# Mutations in a minibinder against a lipocalin-like protein

The target was a lipocalin-like domain-containing protein from Cytophagia, possibly represented here by a single domain. Its binding site lay mostly on β-strands and mixed hydrophobic and aromatic side chains with acidic ones.

Target sequence: MKKYLYASLFFAVALLAGCSKTEPEPEPAEQVIGTYNVDKITESIKYASAASEISETISLPIKGNGYELTAVLDVAKKASNIVTIAFVQTVKYTNGQTEKDSDAFDSIELKKVEGTSDYEMLDTGVKIGTIGNNTITFENVSNDKDSLGRAYTYTFRMTGKKSI

Starting binder, 81 residues: MEIEQLGENAFMINVEDLTEEEVEELLEELREVLEEVAEEIEEPELLRILIKTDRGIYHVAVLLEPGGEVNLFVRRVRRRR

Co-folded model of the target and the binder:
């Protein structure tokens, strides 16, 4: 009886280990880290008094005389649900020289969008875009008034796709 | 100073050695020129101007409204240190 008691106890422990019902959730940051090539930059203005916004888009890369301008959003892990995002613009000259300019967004929180593989990106609780499915949409939104006191919304929006 | 057209309503201005104050002066000069254009248009137009300097790239959206009103919206991407 004592021999089979120990066997029964080990069998029960093995069953408990095999019956785990909770899989670890993937870390949001690990799902999205990488370099995203920016393909479009859109600027939009919407006056509160206007029926619709007005916008204009440029496509990247821009090929100029003797140079090419490209941009990326580099997403790096800071914590399980926090990333850093660097917006990097590169000018490459035909002689092979490059110039880089960047801006960085530290401590961007990722919040899962229920029912999708996407995450909202939050800067101190303010949504600045979405990321998922190898795609990023970054938005910087300002609400202000012009010199005549008219309220407007200015949006600087970028879209990008993860490098292969 | 070089100016390139990137698209129908998009331009690149390549300048060197401009301070921030000098960029602001350039933007005011652009405003003055564009106010004359805005007096001739029938519908609002948005222009995209990229100003490339030694210190970064300025993304400028210019809203032209009929009757000569021009509004500039500026975002700078800086050289990081």
């Amino acid at each position: 009886m004592k021999k089979y008691l120990y066997a029964s106890l080990f069998f029960a422990v093995a069953l408990l280990a095999g019956c785990s019902k909770t899989e670890p959730e993937p870390e949001p940051a690990e799902q999205v880290i990488g370099t995203y090539n920016v393909d479009k930059i859109t600027e939009s203005i919407k006056y509160a008094s206007a029926a619709s916004e007005i916008s204009e888009t440029i496509s990247l890369p821009i090929k100029g005389n003797g140079y090419e301008l490209t941009a990326v959003l580099d997403v790096a892990k800071k914590a399980s649900n926090i990333v850093t995002i660097a917006f990097v613009q590169t000018v490459k000259y035909t002689n092979g020289q490059t110039e880089k300019d960047s801006d960085a967004f530290d401590s961007i929180e990722l919040k899962k969008v229920e029912g999708t593989s996407d995450y909202e990106m939050l800067d101190t609780g303010v949504k600045i875009g979405t990321i998922g499915n190898n795609t990023i949409t970054f938005e910087n939104v300002s609400n202000d008034k012009d010199s005549l006191g008219r309220a407007y919304t200015y949006t600087f929006r970028m879209t990008g796709k993860k490098s292969i | 100073m070089e100016i390139e057209q990137l698209g129908e309503n998009a331009f690149m201005i390549n300048v060197e050695d401009l301070t921030e104050e000098e960029v602001e002066e350039l933007l005011e000069e652009l405003r003055e020129v564009l106010e004359e254009v805005a007096e001739e248009i029938e519908e609002p137009e948005l222009l995209r101007i990229l100003i490339k300097t030694d210190r970064g790239i300025y993304h400028v959206a210019v809203l032209l409204e009929p009757g000569g009103e021009v509004n500039l919206f500026v975002r700078r991407v800086r050289r990081r240190r």

All structures were modelled, and effects on binding were estimated from those models, not measured. Each step mutated the parent sequence, the best binder up to that point.

## Step 1: L46→I

Binder L46, on strand 3, packed against target I45, I54, S55 and E56. With isoleucine, predicted binding was weaker. No reliable pose emerged, so contacts could not explain the loss, and leucine stayed.

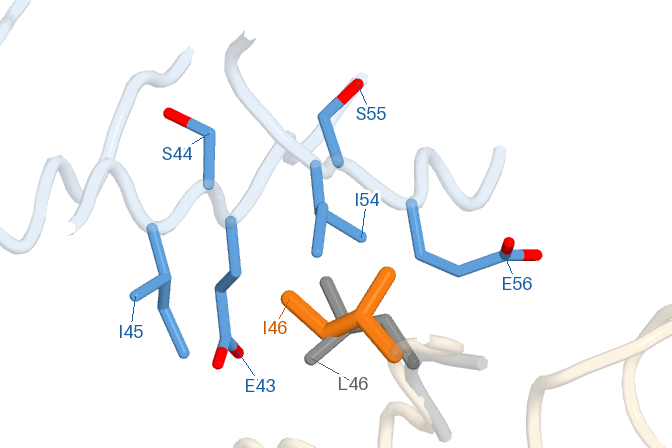
L46→I near target I45, I54, S55 and E56, with the old side chain gray, the new one orange and target residues blue. Only one of the repeated predictions is pictured each time, with dashes for its possible hydrogen bonds; some don't hold up in repeat predictions, and the text doesn't count them.

## Step 2: E45→I and L63→T

Binder E45 grazed target I54, while L63, on strand 4, rested on target Y47 and I54. The pair was predicted to be harmful and was dropped. The new isoleucine remained peripheral, and T63 packed on target I45 instead of its former partners. Threonine may have been too small for this hydrophobic patch.

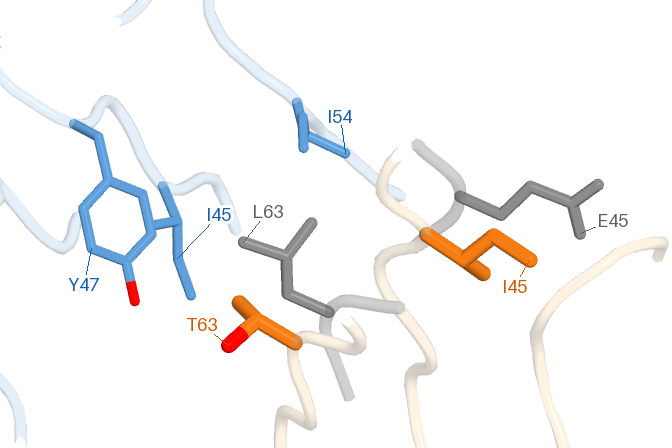
L63→T and E45→I with target I45, Y47 and I54.

## Step 3: G56→L, A61→L and R75→N

Binder G56 lay near target D101, A61 touched target E43, and R75 hydrogen-bonded to target N140 and packed on F156. Predicted binding became much weaker, and the parent sequence stood. No dependable pose was found; crowding by the leucines or loss of arginine's reach could have been responsible.

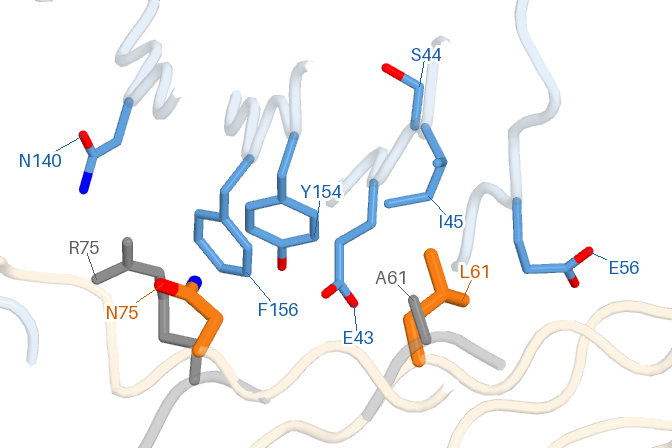
A61→L and R75→N with target E43, N140, Y154 and F156.

## Step 4: K52→H, I57→N and L63→W

Binder K52 contacted target V91 and Y93 and formed a salt bridge with E99. Binder I57 packed on target Q89, and L63 on target Y47 and I54. Predicted binding hardly changed, and nothing was adopted. H52 lost the salt bridge, N57 hydrogen-bonded to target Q89, and W63 additionally covered target I45. Gains and losses may have cancelled.

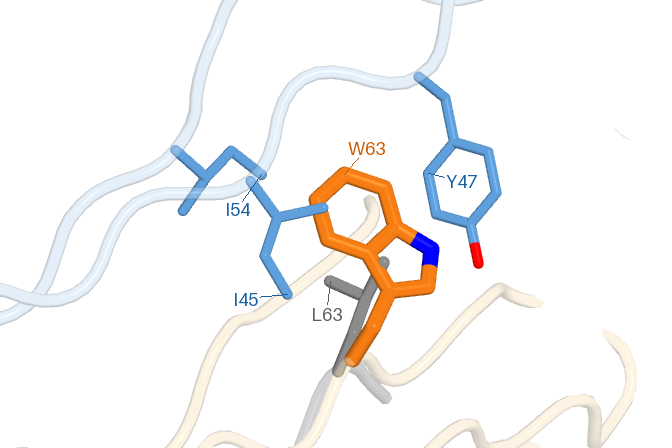
L63→W with target I45, Y47 and I54.

## Step 5: L46→R and H59→M

Binder L46 sat against target I45 and I54–E56, and H59 hydrogen-bonded to target Q89 and packed on F156. Together the mutations were predicted to be very harmful and were discarded. The pose was uncertain, but a charge in a partly hydrophobic site and a lost hydrogen bond were both plausible causes.

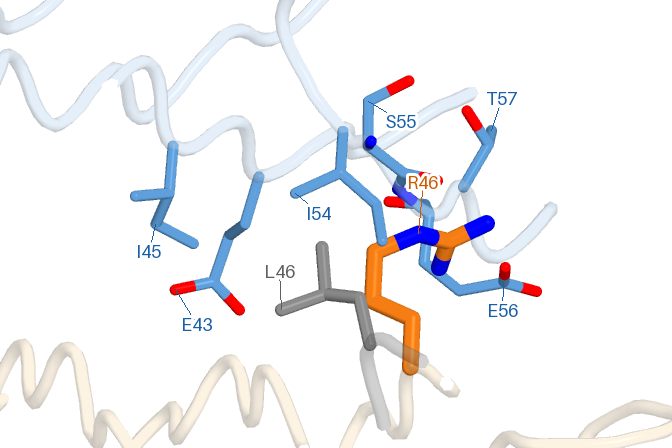
L46→R laid onto the parent pose, near target I45, I54, S55 and E56.

## Step 6: V77→M

Binder V77, on strand 5, touched target F87, Q89, D101 and S102. Methionine was predicted to be harmless but offered no advantage, so valine remained. M77 kept target F87 and reached D103, F105 and F138, while binder R78 lost its backbone hydrogen bond to target S102. New packing perhaps offset poorer strand pairing.

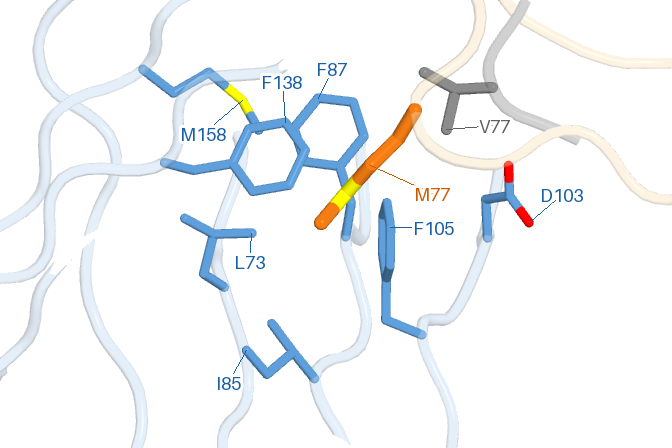
V77→M near target F87, D103, F105 and F138, with the old binder laid onto the new pose.

## Step 7: L6→A and R79→E

Binder L6 packed on target I62; R79 formed a salt bridge with target D101 and hydrogen-bonded to the K100 backbone. The variant had weaker predicted binding and was set aside. A6 only brushed the target, and E79 made no stable contact. Reduced packing and an acid near target D101 may both have contributed.

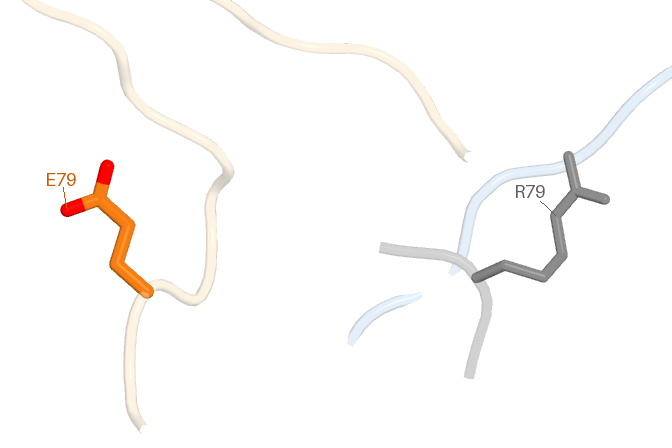
R79→E, with the old binder laid onto the new pose and no target residue close enough to draw.

## Step 8: L50→K

Binder L50, on strand 3, lay against target I58. This single mutation made predicted binding far weaker and was rejected. No trustworthy pose remained, probably because a charged amine is costly to bury against hydrophobic side chains.

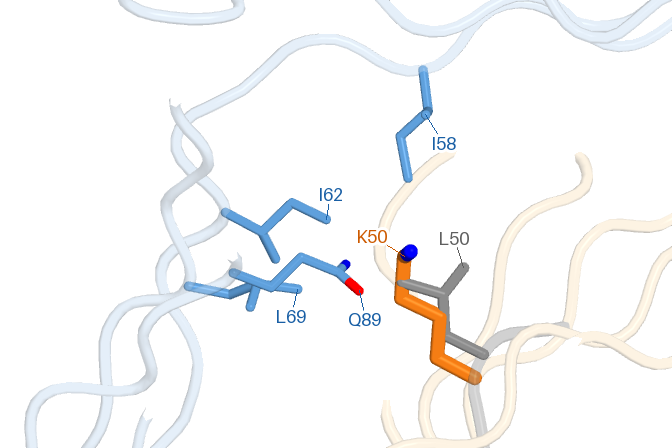
L50→K with target I58, I62, L69 and Q89.

## Step 9: R48→Y, E65→K and E69→Q

Binder R48 formed a salt bridge with target E43, hydrogen-bonded to the I41 and E56 backbones, and packed on I58. Binder E65 and E69 both paired with target R150, although E69 also approached the like-charged target D146. The combination was predicted to be neutral, leaving the parent sequence unchanged. Y48 packed on target I41, E43 and I58, K65 touched target D146, and Q69 hydrogen-bonded to target S147. The lost salt bridges thus appeared replaceable.

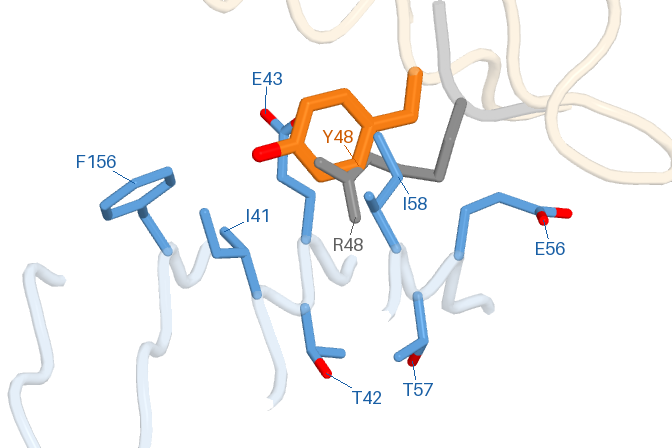
R48→Y with target I41, E43, E56 and I58.

## Step 10: F73→K and R79→E

Binder F73 packed on target I45, Y152 and Y154, and R79 paired with target D101. Predicted binding weakened, and neither mutation was kept. K73 bonded to target S142 and D144 but retained only Y154 of its old partners, while E79 moved beside the acidic target D106. Lost aromatic packing, charge repulsion or both may have outweighed the new bonds.

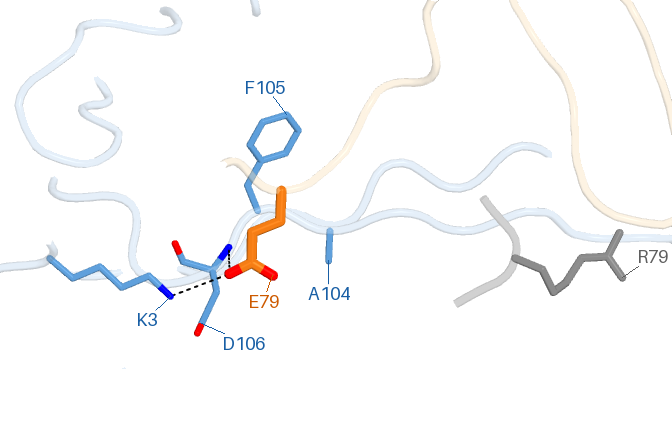
R79→E near target A104, F105 and D106, with the old binder laid onto the new pose.

## Step 11: M12→I and L63→F

Binder M12, on strand 2, packed on target Y67, and L63 on target Y47 and I54. Predicted binding was stronger, and this variant became the parent sequence. F63 kept both partners. I12 largely withdrew from target Y67, which now met binder N14 and K52. An aromatic ring may have suited the patch at target Y47, but the two mutations were not separated.

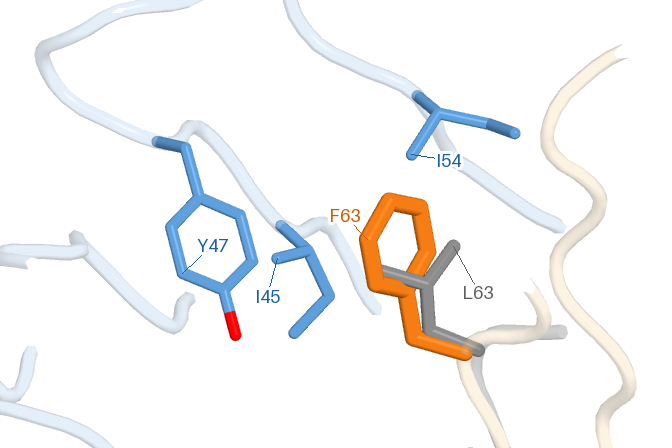
L63→F with target I45, Y47 and I54.

## Step 12: L50→F, I57→P and F73→L

Binder L50 touched target I58, I57 touched target L69 and Q89, and F73 touched target I45, Y152 and Y154. These mutations were predicted to be severely harmful and were not retained. No credible pose was obtained. Proline, lacking a backbone NH, may have disrupted strand 4, though either packing change could also have mattered.

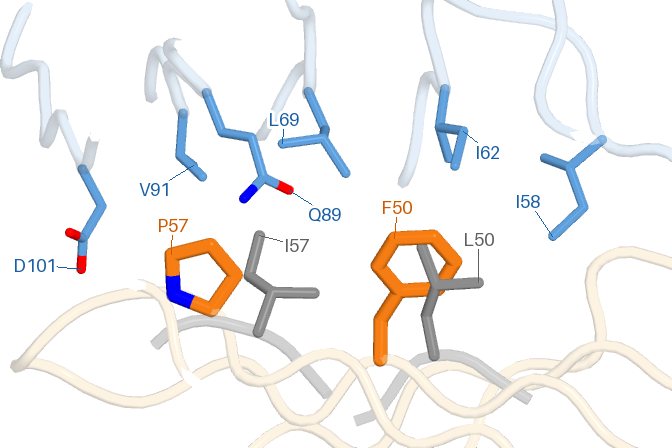
I57→P and L50→F with target I58, I62, L69 and Q89.

## Step 13: R48→A

Binder R48 still paired with target E43, hydrogen-bonded to the I41 backbone and packed on E56 and I58. Truncation was predicted to be helpful and was carried forward. A48 touched only target I58, and binder R80 gained a backbone hydrogen bond to target K100. Arginine's polar bonds perhaps failed to repay the cost of desolvating and ordering it, consistent with the tolerance of tyrosine in step 9.

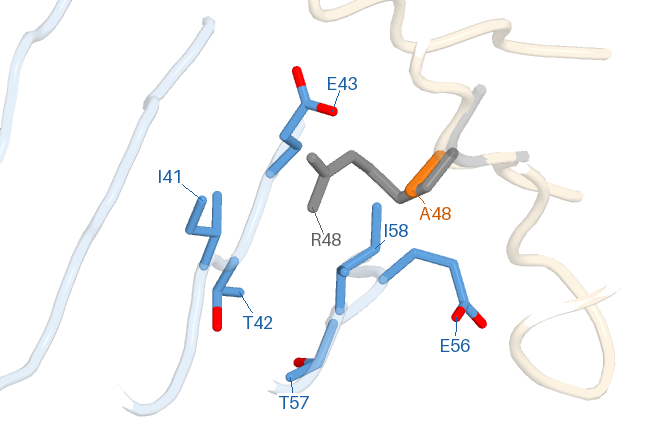
R48→A with target I41, E43, E56 and I58.

## Step 14: N71→F and F73→R

On strand 5, binder N71 skimmed target Y47, D146 and R150, while F73 packed on target I45, Y152 and Y154. The result was weaker predicted binding, so the parent sequence held. F71 touched target D146 and L148. R73 hydrogen-bonded to target S142 and Y152 and paired with D144. As in step 10, polar bonds seemed a poor substitute for the ring, although the accompanying mutation clouded the comparison.

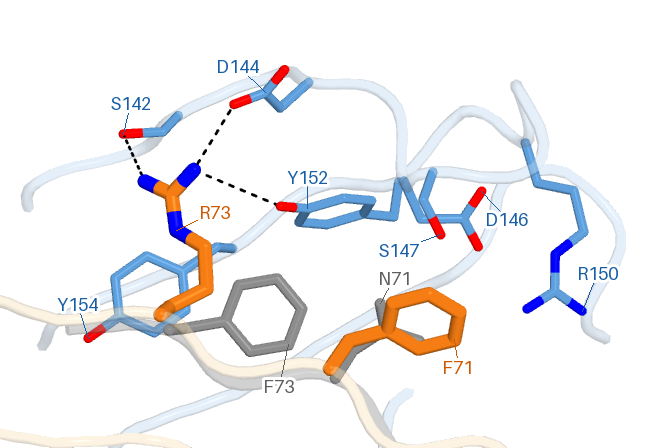
F73→R and N71→F with target S142, D144, D146, Y152 and Y154.

## Step 15: L46→T and N71→V

Binder L46 contacted target I45 and I54–E56, whereas N71 made only glancing contacts. Predicted binding fell sharply, and both mutations were dropped. T46 kept target S55 and E56 but lost both isoleucines, and V71 remained marginal. The missing hydrophobic packing was the likelier cause.

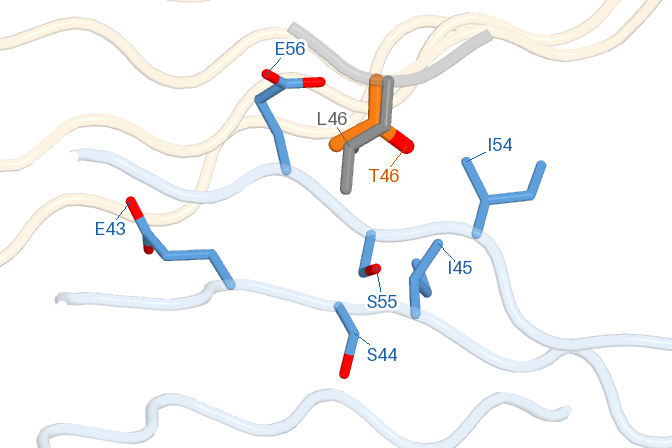
L46→T with target I45, I54, S55 and E56.

## Step 16: E69→V, N71→K and R80→E

Binder E69 and N71 sat loosely near the target's D146–R150 stretch. Binder R80, in a loop, made a backbone hydrogen bond with target K100 and packed on S102. The trio was predicted to be helpful and entered the parent sequence. V69 packed on target S147, and K71 hydrogen-bonded to the target's K145 backbone and Y152. E80 kept the backbone bond, added packing on target K100 and D101, and hydrogen-bonded to S102. Firmer contacts at both ends of strand 5 may explain the gain, which could not be assigned to one mutation.

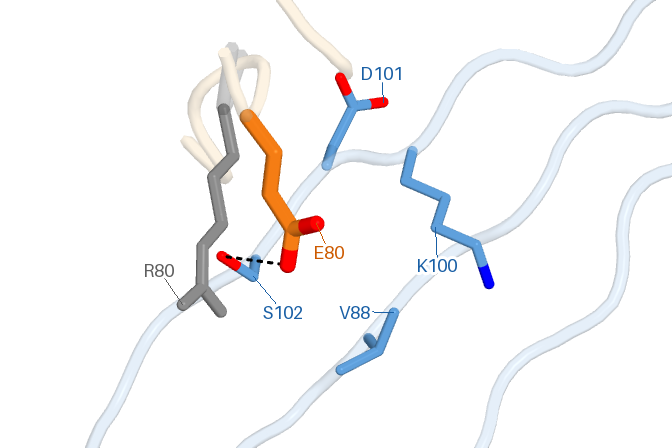
R80→E with target V88, K100, D101 and S102.

## Step 17: L46→E

Binder L46 now spanned target E43–I45 and I54–E56. Glutamate gave much weaker predicted binding and was rejected. The pose became unreliable, plausibly because the carboxylate faced two isoleucines and two like-charged glutamates.

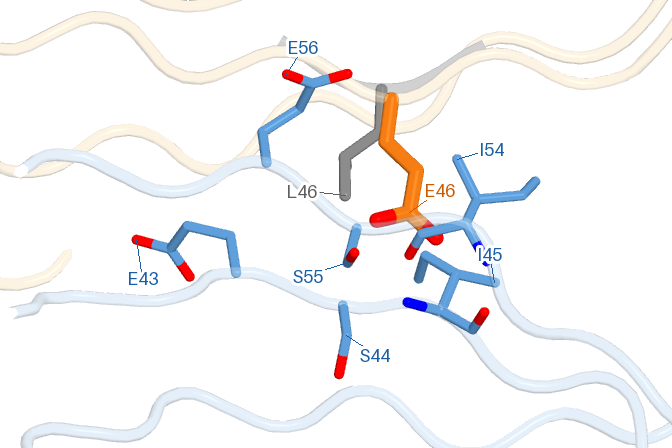
L46→E laid onto the parent pose, near target E43, I45, I54 and E56.

## Step 18: L46→I

Binder L46 again began against target E43–I45 and I54–E56. Predicted binding was essentially unchanged, and leucine was kept. I46 preserved every partner except target E56. The contrast with step 1 suggested that the intervening mutations had made the interface more tolerant, though the contacts did not show how.

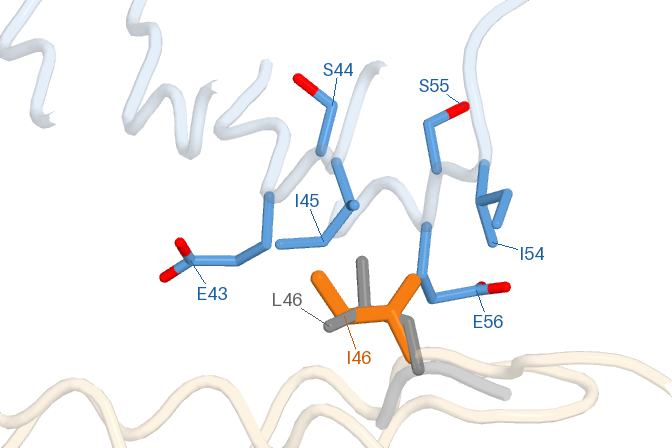
L46→I with target E43, S44, I45, I54 and S55.

## The resulting design

The best design came from step 16 and carried M12→I, R48→A, L63→F, E69→V, N71→K and R80→E. Its interface was modelled with confidence, and its predicted binding was far stronger than that of the starting binder.

Final sequence: MEIEQLGENAFIINVEDLTEEEVEELLEELREVLEEVAEEIEEPELLAILIKTDRGIYHVAVFLEPGGVVKLFVRRVRRER

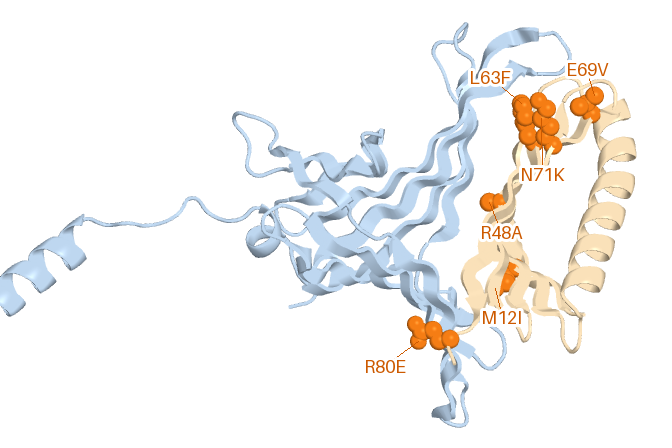
The final complex, with the target pale blue, the binder pale orange and mutated side chains as orange spheres.

## What the target wants from a binder

The predictions favored hydrophobic packing from binder strands 3–5: leucine at 46 against target I45 and I54, leucine at 50 against target I58, and alanine over arginine at 48. With less certainty, because other mutations accompanied them, they favored phenylalanine at 63 beside target Y47 and at 73 against target Y152 and Y154.

The favored design also held polar contacts, from binder H59 to target Q89, K71 to target K145 and Y152, R75 to target N140, and R79 to target E99 and D101. Binder R78 and E80 paired with the target backbone.

The clearest things to avoid were glutamate at binder position 46 and lysine at 50. Arginine or threonine at 46, a positive charge at 73, glutamate at 79 and proline at 57 were disfavored too, but were tested only in combinations. Added salt bridges did not guarantee stronger predicted binding.